# Edits to a nanobody designed against an AlpA family phage regulatory protein

The target is an AlpA family phage regulatory protein from Alteromonadaceae: MTDVTILRLPEVLLKSGSKRSTLWQHIKAGLFVPPIKLGGRSSGFIKHEVDAIIAAHAVGMDDKEVKDLVVKLVEKRKESASKLLQELVA

The starting nanobody, numbered sequentially along its chain, is: EVQLQASGGGFVQPGGSLRLSCAASGYDLSDLNIGWFRQAPGKEREFVSAIGSALISVTYYADSVKGRFTISRDNSKNTVYLQMNSLRAEDTATYYCAPGFYFSRNRNADDYDYWGQGTQVTVSS

Co-folded model of the target and the binder:
């Protein structure tokens, strides 16, 4: 099982080279993964998800392909959480 | 704080060669798409070349430099290079490297925020 590395917004902006508003527009459009809540007011991004989206853009995937990737990444995120919760709640 | 720094500029005669380097301390450049841009006096910063992260071996070039410039990555040195051959007077500019998602589809410098210091390339007889 691979360790999960969390990136904070400043590093995600660095990796994208983008302004915060542009990143937020992409999240709203389904072109980037949403952040996860870390407790309190803290949020972060999962590094392997960000890296997958960076790679998709590097090879020139279109918006539909990127949106499909984002859906798959978020579903995998939910599956991992459900598995852990089943182990803890039982 | 992470800064991408361009180096390797200098004076060269037309037809000559230079190799520019893009490096950062404290950050693994293999995670980043890296683009080279240049700016001549009185002109806007323009796209030169880009290379994908280490997971994806893709490169892009502006038409004006195709066949003369080669971008590459050496992960063991945490460095991206721009090899510039057959240099011309019109290549004279300050050269910058920057991270970015969209270099395959968006080469407008105004859409990117993370600029370090550049390196001067001067091609003169």
């Amino acid at each position: 099982m691979t360790d999960v590395t969390i990136l904070r917004l400043p590093e995600v902006l660095l990796k994208s080279g983008s302004k915060r508003s542009t990143l937020w527009q992409h999240i709203k459009a389904g072109l980037f993964v949403p952040p996860i809540k870390l407790g309190g007011r803290s949020s972060g991004f999962i590094k392997h998800e960000v890296d997958a989206i960076i790679a998709a853009h590097a090879v020139g995937m279109d918006d539909k392909e990127v949106k499909d990737l984002v859906v798959k990444l978020v579903e995998k995120r939910k599956e991992s959480a459900s598995k852990l919760l089943q182990e803890l709640v039982a | 704080e992470v800064q991408l720094q361009a180096s390797g500029g200098g004076f060269v005669q037309p037809g000559g060669s230079l190799r520019l380097s893009c490096a950062a301390s404290g950050y693994d450049l293999s995670d980043l798409n890296i683009g080279w841009f240049r700016q001549a006096p009185g002109k806007e910063r323009e796209f030169v070349s880009a290379i994908g992260s280490a997971l994806i071996s893709v490169t892009y070039y502006a038409d004006s430099v195709k066949g003369r410039f080669t971008i590459s990555r050496d992960n063991s040195k945490n460095t991206v290079y721009l090899q510039m051959n057959s240099l011309r007077a019109e290549d004279t500019a300050t050269y910058y490297c920057a991270p970015g998602f969209y270099f395959s589809r968006n080469r407008n410098a105004d859409d990117y925020d993370y600029w370090g210091q550049g390196t001067q390339v001067t091609v003169s007889s």

All structures and outcomes are predictions, with designs compared by scoring modelled interfaces rather than by measurement.

## Trial 1: Gly100Val

Gly100Val is inferior to the starting design by the score. Gly100, in CDR3, lies lightly against target Lys15, Ser16 and Gly17, where a helix gives way to a loop. With valine, the nanobody cannot be placed reliably. A branched side chain may crowd this turn or restrict the CDR3 backbone.

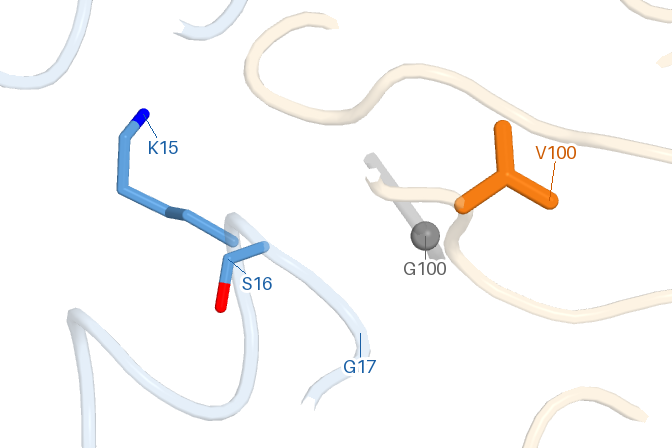
Gly100Val is shown with target Lys15, Ser16 and Gly17, with the old side chain in gray, the new in orange and target residues in blue. Only one of the repeated predictions is pictured each time, with dashes for its possible hydrogen bonds; the text counts only contacts that most of the models share.

## Trial 2: Asn33Tyr

By the score, Asn33Tyr is inferior to the parent. Asn33, in CDR1, only grazes target Ile54 and Ala58. The variant yields no dependable complex, so its contacts are unknown, but the ring may need more room than this helix face leaves.

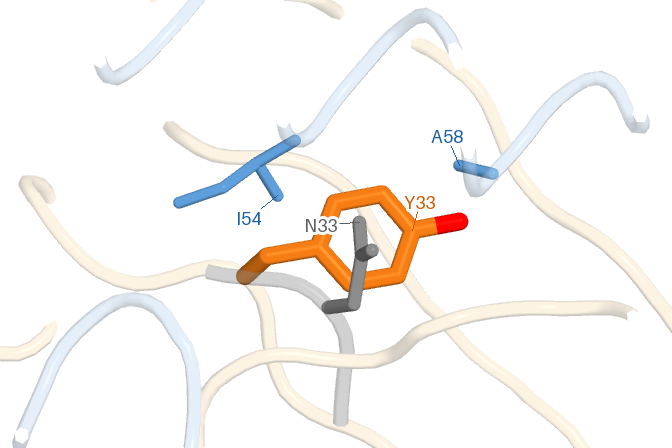
Asn33Tyr is shown with target Ile54 and Ala58.

## Trial 3: Tyr27Ser + Gly100Pro + Tyr112Phe

Tyr27Ser + Gly100Pro + Tyr112Phe is far inferior by the score. In the parent, Tyr27 hydrogen-bonds to target Glu11 and rests against Glu11 and Leu14, while the binder's Tyr112 covers target Gly17. The variant's placement is uncertain. Serine probably cannot match the reach of Tyr27, and proline may distort CDR3, but these effects are not separated.

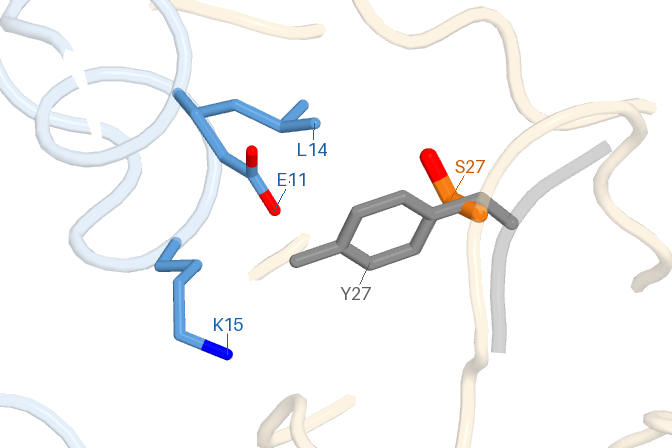
Tyr27Ser is shown with target Glu11, Leu14 and Lys15, with the variant laid onto the parent's pose.

## Trial 4: Leu32Asp + Gly52Ser + Phe101Met

The score rates Leu32Asp + Gly52Ser + Phe101Met far inferior, so the starting design remains the parent. Its Leu32 leans on target Lys15, and its Gly52 skims target Ala58. Its Phe101 forms a backbone hydrogen bond with target Ser16 and nestles among target Ser16, Phe32, Ile54 and His57. No trustworthy arrangement emerges for the variant, perhaps because it gives up both a nonpolar leucine and a well-seated ring.

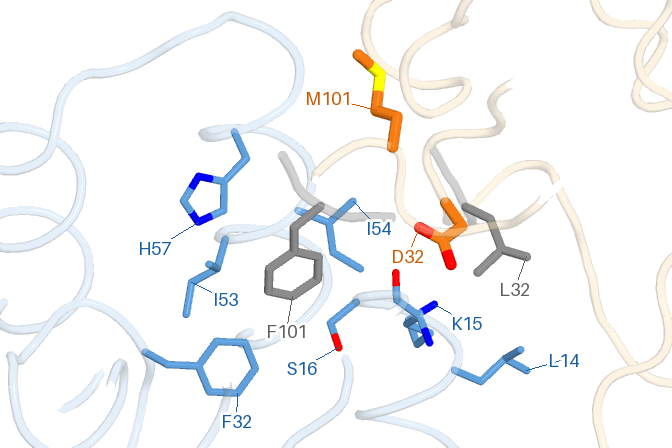
Phe101Met and Leu32Asp are overlaid on the parent's pose with target Leu14, Lys15, Ser16, Phe32, Ile53, Ile54 and His57.

## Trial 5: Asp31Glu + Ser104Phe + Tyr112Asn

Asp31Glu + Ser104Phe + Tyr112Asn is far superior by the score and becomes the parent. Glu31 keeps the backbone hydrogen bond to target Lys15 and adds salt bridges to target Lys15 and Lys47, although it approaches the like charge of target Asp51. Where Ser104 only brushes target His57 and Gly60, Phe104 lies against target His57 and Ala58. Asn112 gives up the tyrosine's packing and just grazes target Ser16 and Gly17. Charge pairing and added nonpolar contact plausibly help, though this trial isolates no edit.

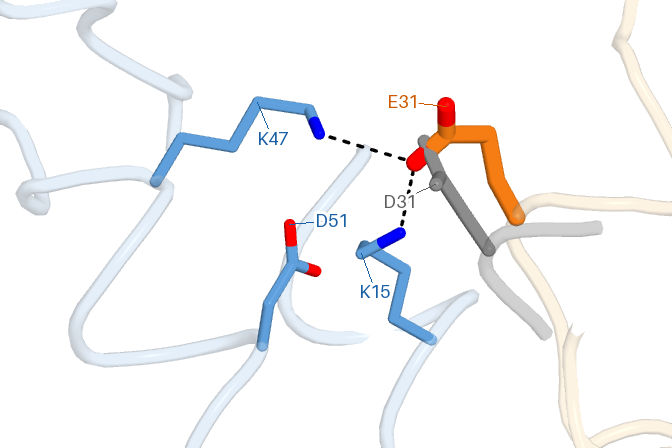
Asp31Glu is shown with target Lys15, Lys47 and Asp51.

## Trial 6: Val58Asp

Val58Asp is inferior to the new parent by the score. The binder's Val58, in CDR2, sits against target Ala58, whereas aspartate makes only glancing contact with target Ala58 and Val59. This nonpolar patch probably offers a carboxylate little in return for the water it sheds.

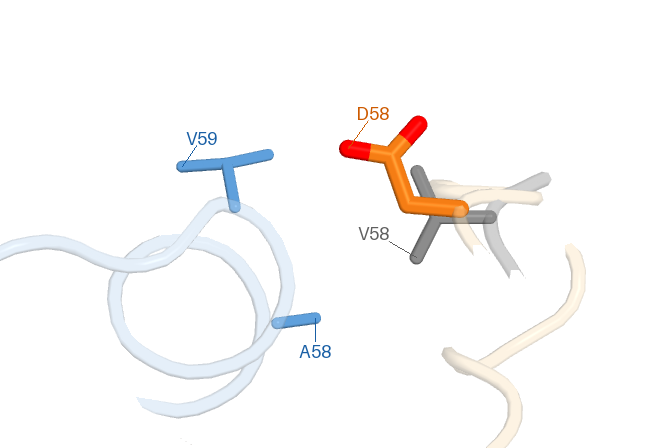
Val58Asp is shown with target Ala58 and Val59.

## Trial 7: Ile56Val + Phe101Tyr + Asp113Tyr

By the score, Ile56Val + Phe101Tyr + Asp113Tyr is superior, and all three edits carry forward. Val56 retains contact with target Ala55 and Ala58 and adds Val59. The binder's Tyr101 stays among target Ser16, Phe32, Ile54 and His57, but lacks the parent's contacts with target Lys15 and Ile53 and its backbone hydrogen bond to Ser16.

The binder's Tyr113 keeps the backbone hydrogen bond with target Gly17, loses the hydrogen bond to target Lys19, and spreads across target Ser18 as well as Lys19. Its neighbour Tyr114 leaves target Leu13. The new packing may outweigh these losses, but no single edit can be credited.

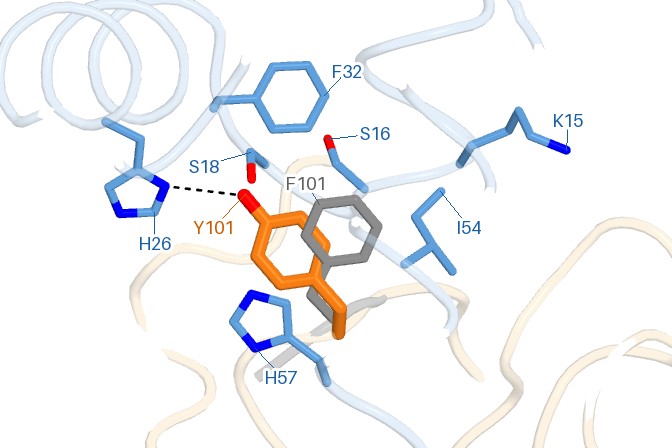
Phe101Tyr is shown with target Lys15, Ser16, Ser18, His26, Phe32, Ile54 and His57.

## Trial 8: Glu31Asp + Asn112Tyr + Tyr113Asp

Glu31Asp + Asn112Tyr + Tyr113Asp, which restores three starting residues, is far inferior by the score. Asp31 keeps the salt bridges but loses the backbone hydrogen bond to target Lys15. Asp113 no longer covers target Ser18, either residue at 112 merely skims target Gly17, and Tyr114 regains target Leu13. Since the salt bridges persist, they seem insufficient on their own to explain the parent's standing.

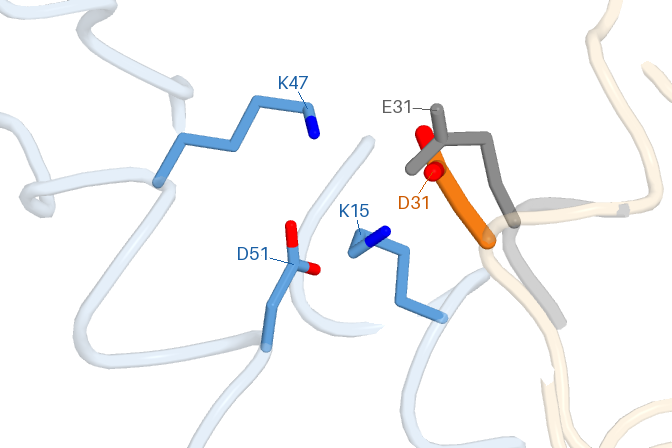
Glu31Asp is shown with target Lys15, Lys47 and Asp51.

## Trial 9: Gly100Val + Asp110His + Asn112Ile

With Gly100Val + Asp110His + Asn112Ile, the design is far inferior by the score. Val100 still brushes target Lys15 and Ser16 but no longer Gly17. Binder position 110 has no lasting contact before or after, and 112 remains at the fringe of target Gly17. These small shifts do not explain the drop, though Gly100Val is also unfavorable alone in trial 1.

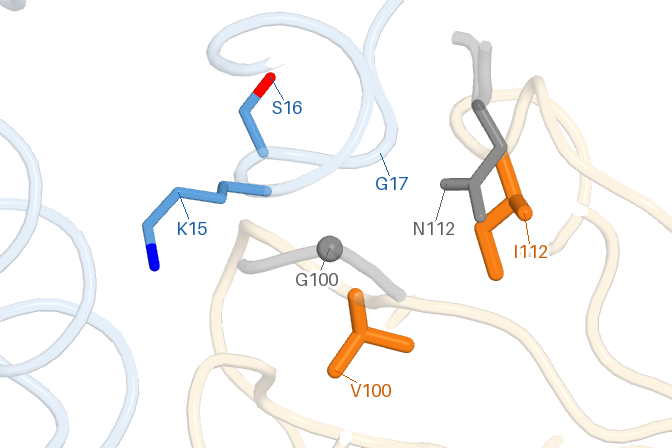
Gly100Val and Asn112Ile are shown with target Lys15, Ser16 and Gly17.

## Trial 10: Tyr27Phe + Phe104Asp + Tyr113Leu

Tyr27Phe + Phe104Asp + Tyr113Leu is far inferior by the score. Lacking the hydroxyl, Phe27 stays on target Leu14 but loses the hydrogen bond and packing with Glu11. The binder's Asp104 leaves target Ala58 and scarcely reaches target His57. Leu113 covers target Ser18 and Lys19 without the backbone hydrogen bond to Gly17. Each edit removes an interaction, so all may contribute.

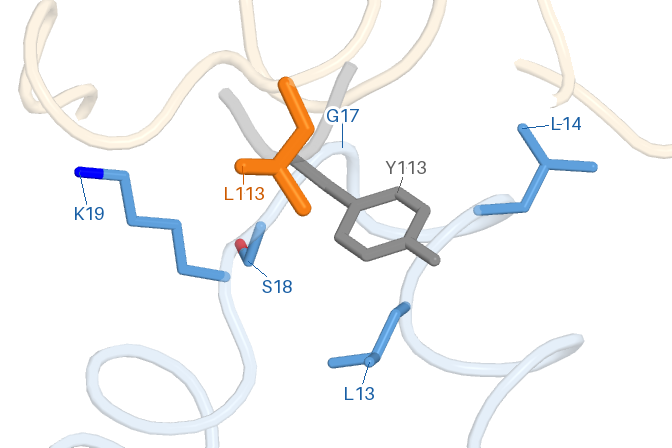
Tyr113Leu is shown with target Leu13, Leu14, Gly17, Ser18 and Lys19.

## Trial 11: Asn33Ser

The score rates Asn33Ser superior, making it the parent. In the outgoing parent, Asn33 hydrogen-bonds to the backbone of target Ile54, which serine touches only faintly. The contacts therefore do not explain the gain. A smaller residue may let neighbouring loops settle better, consistent with the result for tyrosine.

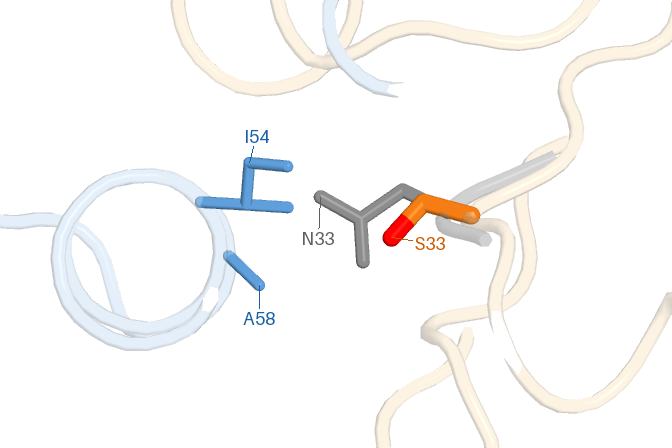
Asn33Ser is shown with target Ile54 and Ala58.

## Trial 12: Leu32Trp + Pro99Leu + Tyr102Arg

Leu32Trp + Pro99Leu + Tyr102Arg is far inferior by the score. The parent's Leu32 and Pro99 both press on target Leu14, Leu32 also meets target Lys15, and Tyr102 grazes target Ser16. The variant has no reliable docked structure. Larger residues may overfill the space around target Leu14, although the new positive charge could also matter.

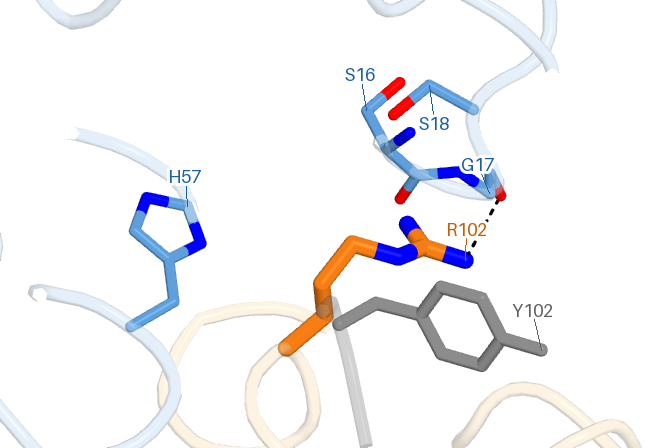
Tyr102Arg is shown with target Ser16, Gly17, Ser18 and His57.

## Trial 13: Ser33Trp + Arg107Asn + Asp111Trp

By the score, Ser33Trp + Arg107Asn + Asp111Trp is far inferior. Unlike serine, Trp33 sits firmly against target Ile54 and Ala58. Binder position 107 still lacks a stable contact, while Trp111 newly brushes target Gly17. Elsewhere, the binder's Arg105 gains a hydrogen bond to target His57, and its Asp110 meets target Ser18 and hydrogen-bonds to the backbone of target Lys19.

The binder's Glu31 escapes the like charge of target Asp51, but its Leu55 and Val56 lose their packing on target Asp51 and Ala55, respectively. Bulk at 33 may lever CDR2 off this helix, a cost the added contacts apparently do not repay.

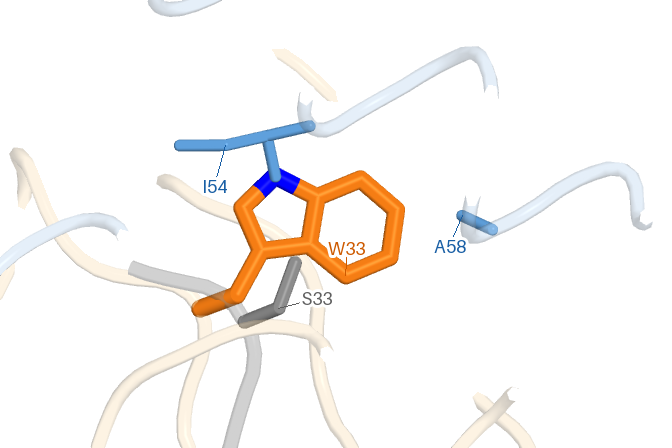
Ser33Trp is shown with target Ile54 and Ala58.

## Trial 14: Tyr27His + Ser33Leu + Tyr101Gln

Tyr27His + Ser33Leu + Tyr101Gln gives a design far inferior by the score, and its position on the target is unresolved. Histidine may not reproduce Tyr27's contacts with target Glu11 and Leu14, leucine may crowd target Ile54, and glutamine offers no ring to target Phe32, Ile54 and His57. Any of these could be responsible.

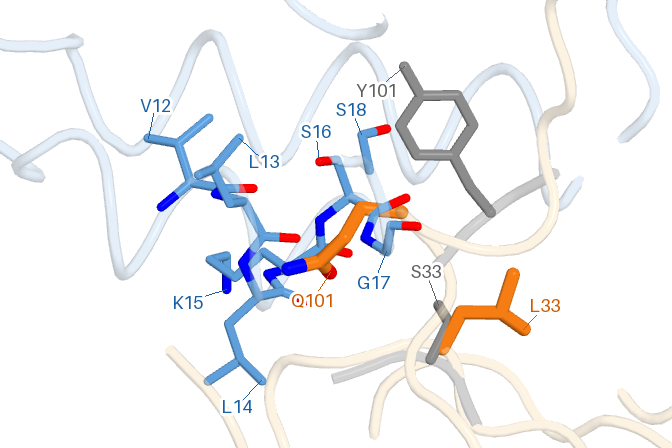
Tyr101Gln and Ser33Leu are overlaid on the parent's pose with target residues Val12 through Ser18.

## Trial 15: Asn112Tyr

Asn112Tyr is inferior by the score. In this parent, Asn112 rests against target Thr22. Tyrosine loses that contact and only skims target Gly17, while the binder's Pro99 slips off target Leu14. This single reversion supports asparagine here, perhaps because a compact polar residue lets CDR3 seat better.

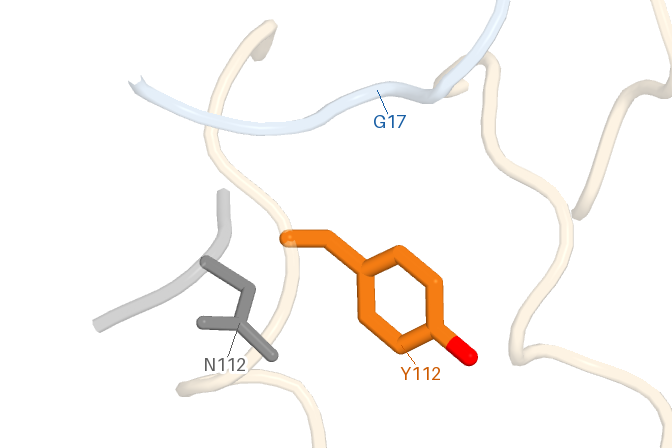
Asn112Tyr is shown with target Gly17, with the parent laid onto the variant's pose.

## Trial 16: Tyr27Leu + Asp111Val + Tyr113Phe

The score rates Tyr27Leu + Asp111Val + Tyr113Phe far inferior, and no credible complex is obtained. In this parent, Asp111 has no persistent target contact, and Tyr113 now only grazes target Gly17 and Lys19. Losing Tyr27, which engages target Glu11 and Leu14, is therefore a plausible cause, though it is not tested alone.

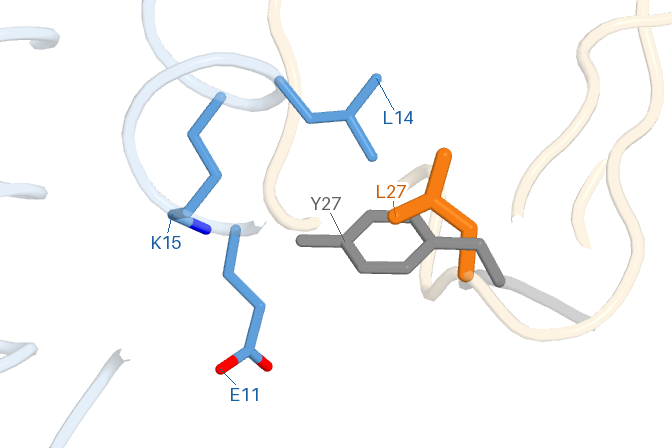
Tyr27Leu is shown with target Glu11, Leu14 and Lys15.

## Final design: Asp31Glu + Asn33Ser + Ile56Val + Phe101Tyr + Ser104Phe + Tyr112Asn + Asp113Tyr

The best design comes from trial 11 and retains the edits of trials 5 and 7. It is far superior to the start by the score, and its interface is predicted with confidence.

Its sequence is: EVQLQASGGGFVQPGGSLRLSCAASGYDLSELSIGWFRQAPGKEREFVSAIGSALVSVTYYADSVKGRFTISRDNSKNTVYLQMNSLRAEDTATYYCAPGYYFFRNRNADDNYYWGQGTQVTVSS

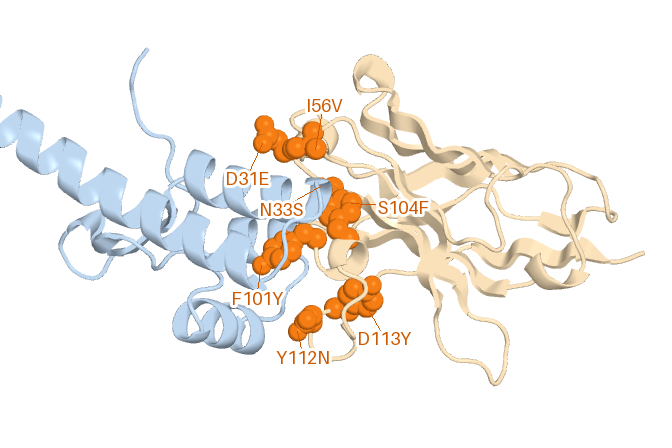
The final complex shows the target in pale blue and the binder in pale orange, with side chains that differ from the start as orange spheres.

## What this target wants from a binder

Around target Leu14, the predictions favor nonpolar contact from binder Val2, Tyr27, Leu32 and Pro99, with Tyr27 also hydrogen-bonding to target Glu11. Nearby, binder Glu31 pairs with target Lys15 and Lys47.

Along the target helix from Asp51 to Val59, they favor aliphatic residues at binder positions 55, 56 and 58 and aromatic rings at 101 and 104. Binder Tyr60 hydrogen-bonds to the backbone of target Ala58, and binder Arg105 forms a salt bridge with target Asp63. Most of these preferences rest on combined edits or modelled contacts alone.

Single edits give the clearest guidance, favoring serine at binder position 33, valine at 58, glycine at 100 and asparagine at 112. The predictions disfavor bulk at 33, a negative charge at 58, valine at 100 and tyrosine at 112. Every combination that replaces binder Tyr27 or Leu32, or removes the ring at 101 or 104, is also far inferior by the score.